# Mutating a minibinder against a HIT domain-containing protein

The target is a HIT domain-containing protein from Candidatus Berkelbacteria, possibly a single domain of it: MDKCLFCQIIEGNLPCEKVLETSHYMAFKDIHPKAPVHVLIVPKRHVERPEELRAEELHDMFLGSEEIAQILGVKETGYRLIFNVGKHAGQEIDHVHLHLLGGAPSGRMF

The starting binder is a 94-residue minibinder: QLHRRRLSAREFRKLFRMVGVLRRHLAQGRSYREVALFADYVIVSAARNFGVGREAVEFFEETEGARRSESEAELYRAALRLYRAVRRLERAQQ

On the target, the site combines helical Leu5, Gln8 and Ile9 with loop residues, including Asp2, Gly12 through Cys16, Ile31, His32 and Glu92. The binder meets it mainly with its first two helices. All structures and effects on binding here are computational predictions, not measurements. Each mutant is built on and compared with the parent, the best design so far.

## Arginine 48 to tryptophan

This mutant is predicted to bind worse than the parent. Arg48, on the binder's second helix, hydrogen-bonds to the backbone of target Ile31. The mutant has no reliable pose, but a rigid indole plausibly cannot match the reach of arginine's flexible donor.

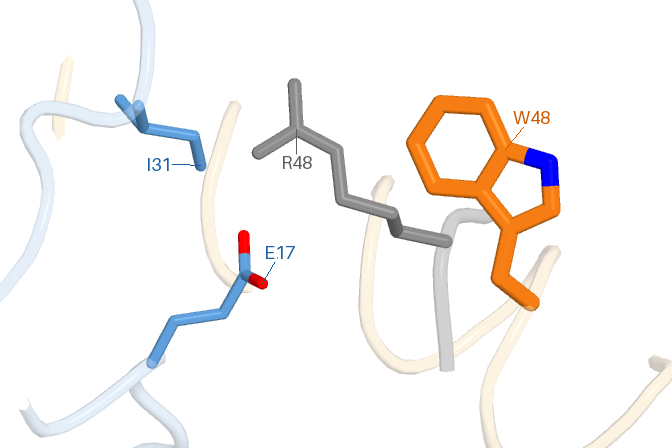
Arginine 48 to tryptophan near target Glu17 and Ile31, with the old side chain gray, the new one orange and target residues blue. Throughout, dashed lines are the polar contacts of just the one model drawn; the text follows the consensus of the predictions, so the two can differ.

## Tyrosine 41 to tryptophan

The modelled interaction loses strength. Binder Tyr41, also on the second helix, lies against target Leu5, Ile9, Leu14 and Ile31 and hydrogen-bonds to the Pro15 backbone. The mutant's placement is uncertain, though tryptophan's different shape and missing hydroxyl may suit this niche poorly.

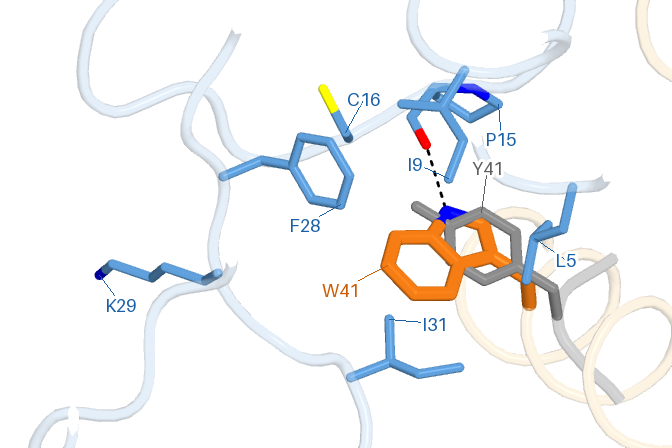
Tyrosine 41 to tryptophan among target Leu5, Ile9, Pro15 and Ile31.

## Valine 21 to threonine

With this mutation, predicted binding is reduced. Val21, on the binder's first helix, rests against target Gln8 and Leu14. Threonine is similar in size but trades a methyl for a hydroxyl, probably unwelcome beside leucine. No dependable pose emerges to check this.

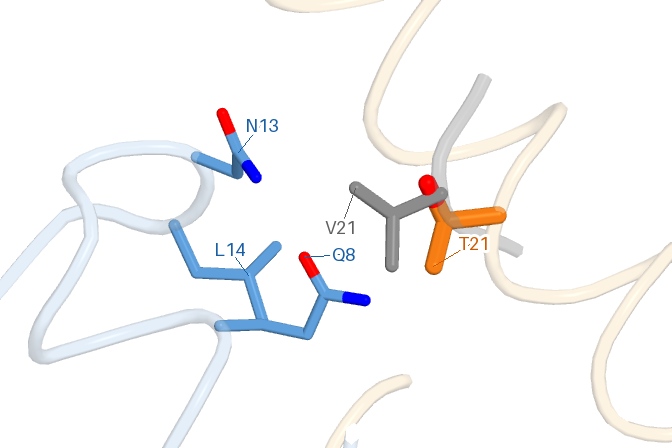
Valine 21 to threonine, overlaid on the parent's pose, with target Gln8, Asn13 and Leu14.

## Valine 44 to phenylalanine

The computed verdict is detrimental. Binder Val44 makes a compact hydrophobic contact from the second helix to target Ile31. The mutant cannot be placed with confidence, so crowding by the larger ring is only an inference.

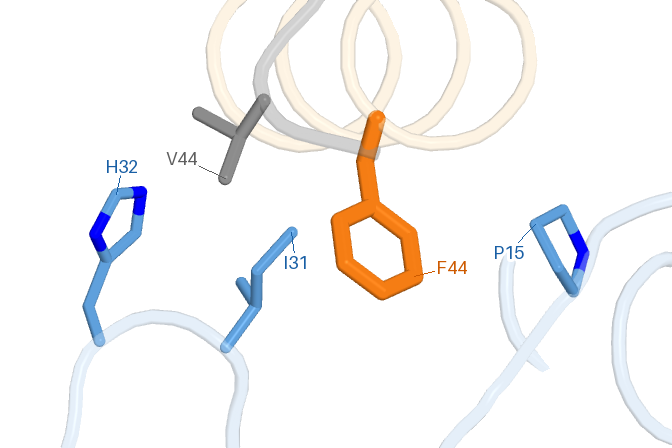
Valine 44 to phenylalanine beside target Pro15, Ile31 and His32.

## Aspartate 40 to glutamine

For predicted binding, this mutation is unfavorable. Asp40, on the binder's second helix, touches and hydrogen-bonds to target His32. Glutamine's contacts are unresolved, but its neutral amide may be a weaker partner for histidine than a carboxylate is.

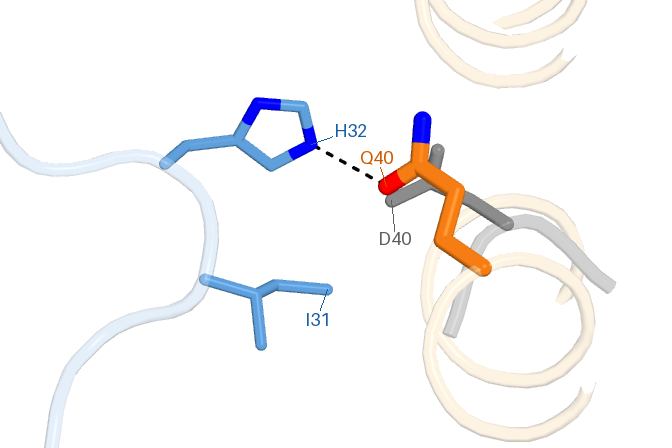
Aspartate 40 to glutamine beside target Ile31 and His32.

## Tyrosine 41 to isoleucine

The prediction has this mutant binding less well than the parent, and leaves its position unsettled. Isoleucine is hydrophobic enough for the target's leucines and isoleucines, but it is shorter than tyrosine and cannot supply the side-chain hydrogen bond to the Pro15 backbone.

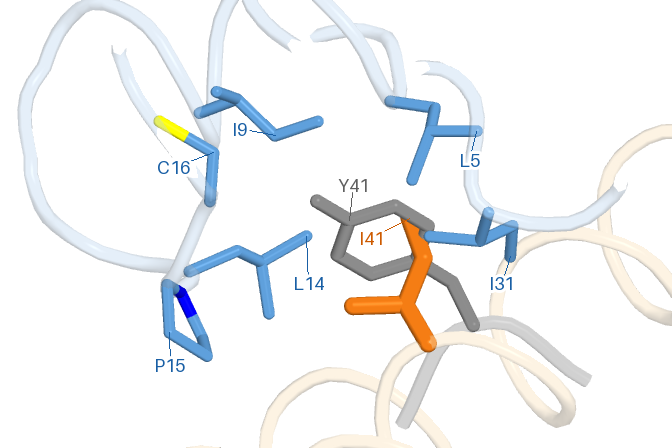
Tyrosine 41 to isoleucine among target Leu5, Ile9, Leu14, Pro15 and Ile31.

## Methionine 18 to arginine

The interaction is computed to weaken. Binder Met18, on the first helix, covers target Leu14 and Pro15. Arginine would bring a charge to that nonpolar surface, a likely cost, although no trustworthy pose shows where it goes.

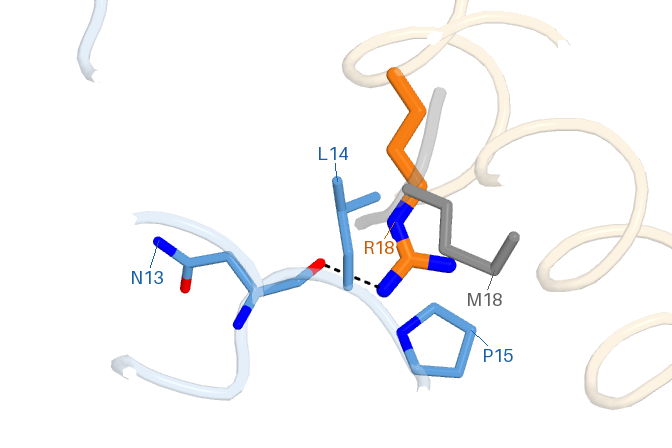
Methionine 18 to arginine near target Asn13, Leu14 and Pro15.

## Arginine 48 to glutamine

Binding is expected to fall, and the mutant's pose is unclear. Glutamine can donate a hydrogen bond, but it is shorter than arginine and uncharged. Together with the tryptophan result, this suggests that reaching the target's Ile31 backbone takes a long, perhaps positive, side chain.

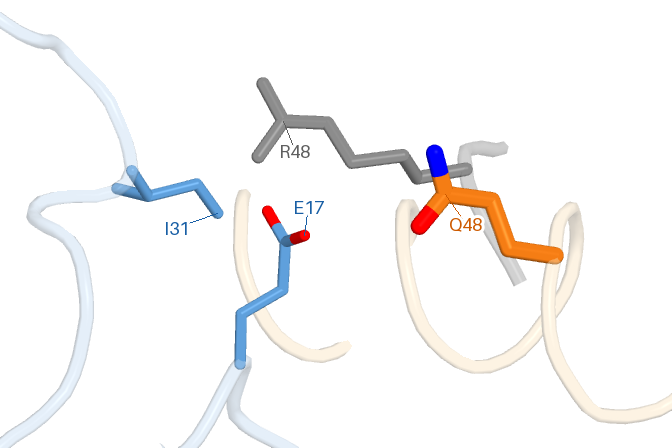
Arginine 48 to glutamine near target Glu17 and Ile31.

## Tyrosine 41 to histidine

The modelled effect is detrimental, with no convincing bound arrangement. Histidine keeps a ring but is smaller and more polar. With tryptophan and isoleucine also falling short, the target's niche appears to favor tyrosine's particular pairing of a nonpolar ring with a hydroxyl at its tip.

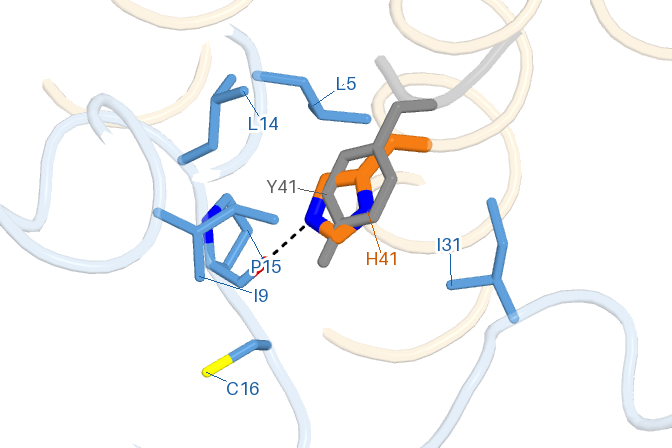
Tyrosine 41 to histidine among target Leu5, Ile9, Leu14, Pro15 and Ile31.

## Lysine 14 to methionine

As far as predicted binding goes, this mutation is beneficial. Lys14, on the binder's first helix, has no consistent target contact, whereas Met14 settles against target Leu14 and Pro15. Binder Arg17 also gains a hydrogen bond to the target's Gly12 backbone. An uncharged, flexible chain plausibly extends the cover over this hydrophobic patch. The mutant becomes the parent.

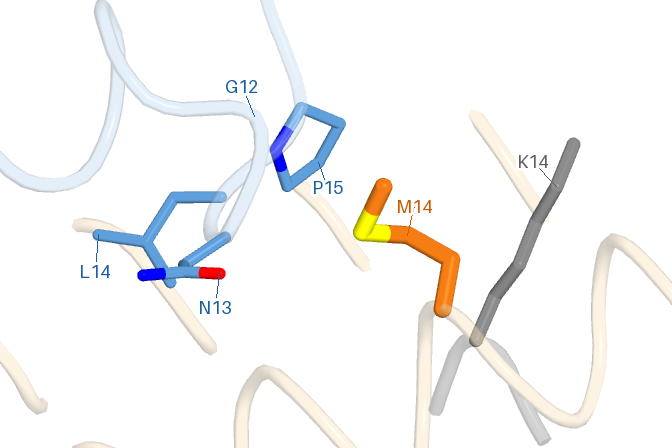
Lysine 14 to methionine beside target Gly12, Asn13, Leu14 and Pro15.

## Arginine 17 to isoleucine

This mutant is predicted to bind worse than the new parent. Binder Arg17, on the first helix, leans on target Asn13 as well as bonding to the Gly12 backbone. Isoleucine offers no side-chain donor to this polar stretch, which may explain the loss, though its pose is undetermined.

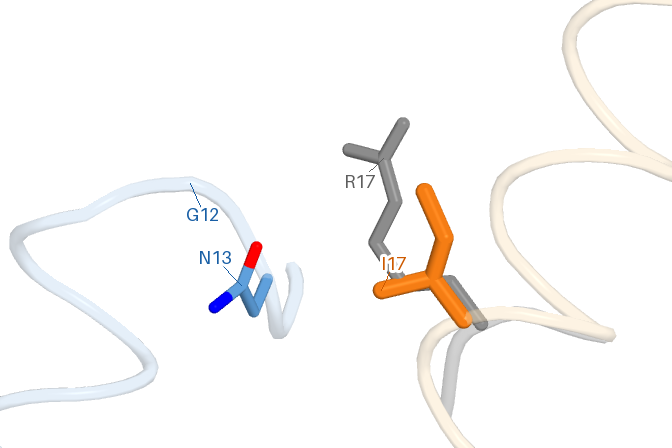
Arginine 17 to isoleucine near target Gly12 and Asn13.

## Glutamine 28 to serine

The modelled interaction gains strength. In the parent, Gln28, in the loop after the binder's first helix, touches and hydrogen-bonds to target Asp2. Ser28 makes no lasting contact, so the contacts do not explain the gain. Evidently, not every modelled hydrogen bond needs preserving. Ser28 is carried forward alongside Met14.

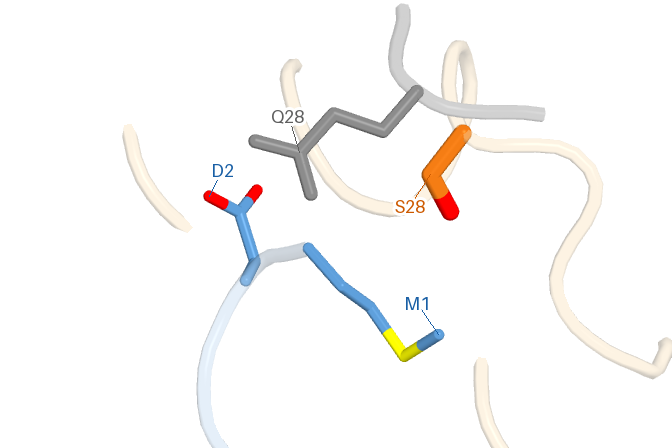
Glutamine 28 to serine near target Met1 and Asp2.

## Arginine 17 to proline

Here predicted binding is greatly reduced, and no reliable complex emerges. Like isoleucine, proline cannot reproduce arginine's hydrogen bond to the target's Gly12 backbone. It also lacks the backbone NH that a helix relies on, so distortion of the binder's first helix may account for the larger penalty.

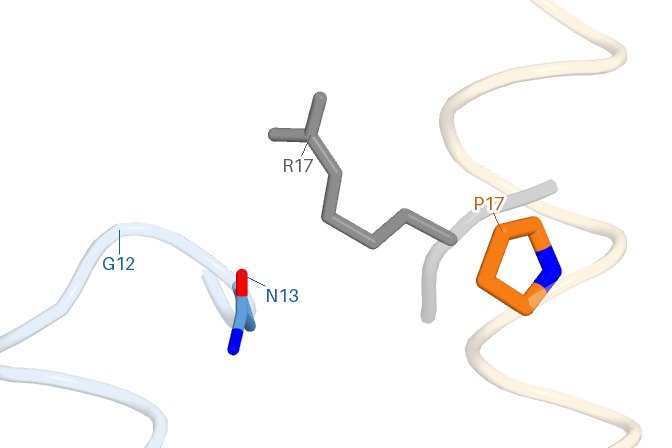
Arginine 17 to proline near target Gly12 and Asn13.

## Aspartate 40 to glutamate

The computed verdict is strongly beneficial. Glu40 touches and hydrogen-bonds to target His32, just as Asp40 does. Elsewhere, binder Arg33 gains a salt bridge with target Glu92, Val42 meets target Leu14, and Asn49 meets Pro15. Binder Met14 loses its contact with Leu14, and Arg24 and His25 lose theirs with target Asp2.

The extra methylene may let the second helix seat better while keeping the His32 bond. Glutamine is equally long yet predicted to hurt, so the charge probably matters too. Glu40 joins the parent.

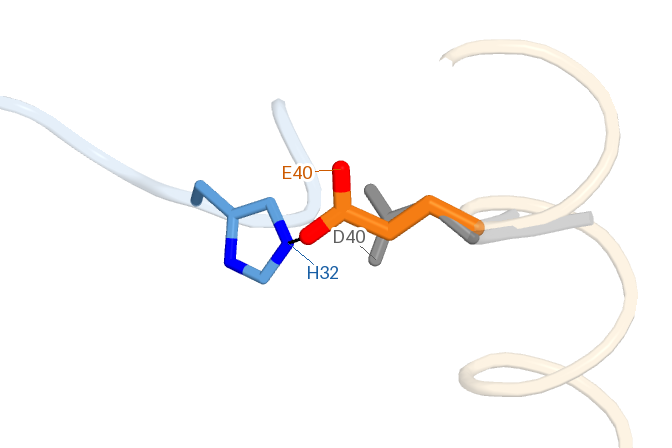
Aspartate 40 to glutamate beside target His32.

## Asparagine 49 to isoleucine

For predicted binding, this mutation is strongly detrimental. Asn49, on the binder's second helix, touches target Pro15, while Ile49 reaches Pro15, Cys16 and Glu17. Binder Met14 gains contacts with target Leu14 and Pro15, and Val21 with Asn13, but Val42 leaves Leu14 and Ser45 leaves Pro15. The branched side chain may nudge the second helix out of place, so touching more of the target need not mean fitting it better.

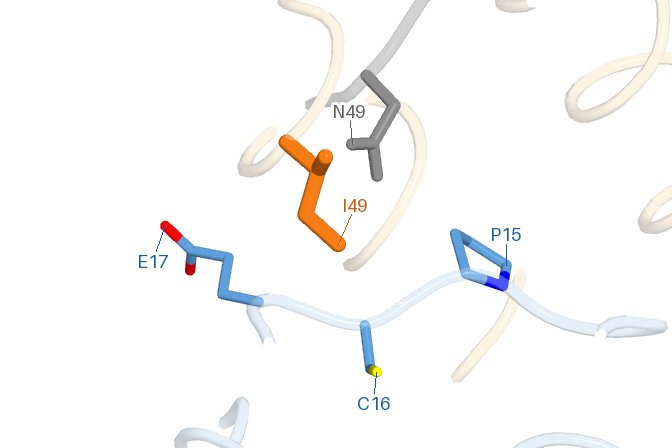
Asparagine 49 to isoleucine beside target Pro15, Cys16 and Glu17.

## Glutamate 62 to alanine

The prediction has this mutant binding far worse than the parent. Position 62 lies on the binder's third helix, and neither side chain consistently touches the target. Binder Arg24 and His25 regain contact with target Asp2, His25 bonds to the Lys3 backbone, and Val42 loses target Leu14. These shifts do not clearly explain so large a drop; an indirect effect through the binder's fold is possible.

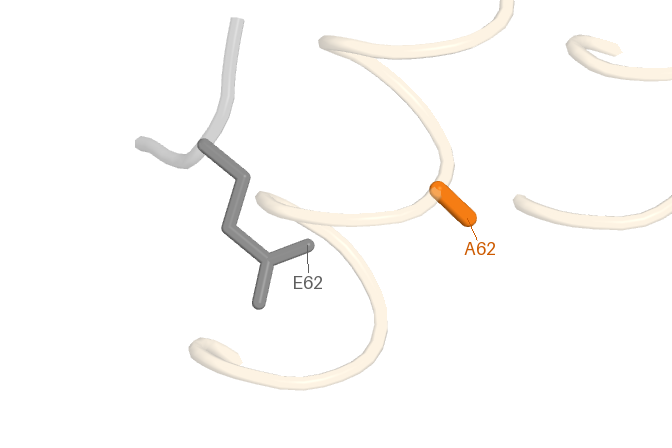
Glutamate 62 to alanine, with the parent overlaid on the mutant's pose and no target residue near enough to draw.

## The resulting design

The best design combines lysine 14 to methionine, glutamine 28 to serine and aspartate 40 to glutamate. It is predicted to bind far better than the starting binder, and its interface is modelled with confidence.

Its sequence is: QLHRRRLSAREFRMLFRMVGVLRRHLASGRSYREVALFAEYVIVSAARNFGVGREAVEFFEETEGARRSESEAELYRAALRLYRAVRRLERAQQ

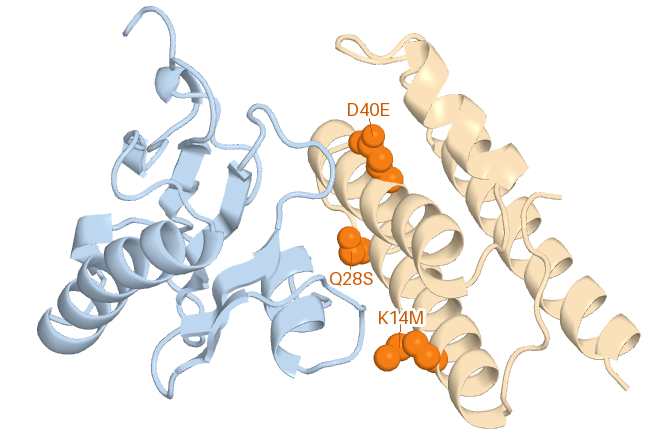
The final complex, with the target pale blue, the binder pale orange and the mutated side chains as orange spheres.

## What this target wants from a binder

The predictions favor a hydrophobic core over the target's Leu5, Ile9, Leu14, Pro15 and Ile31. Binder Tyr41 anchors it with both ring and hydroxyl, supported by nonpolar Met18 and compact Val21 and Val44. Phe38, Val42 and Ser45 also lie there, though untested. Methionine is preferred to lysine at binder position 14, even though its contacts do not persist in the final model.

Around that core, they favor long, charged binder side chains: Glu40 for target His32, Arg48 for the Ile31 backbone and Arg17 beside Asn13. The untested Arg33 pairs with target Glu92. They also favor serine at binder position 28, asparagine at 49 and glutamate at 62.

The predictions argue against replacing binder Tyr41, adding polarity at 18 or 21, adding bulk at 44 or 49, putting proline in the first helix, and removing the charge at 17, 40, 48 or even the distant 62.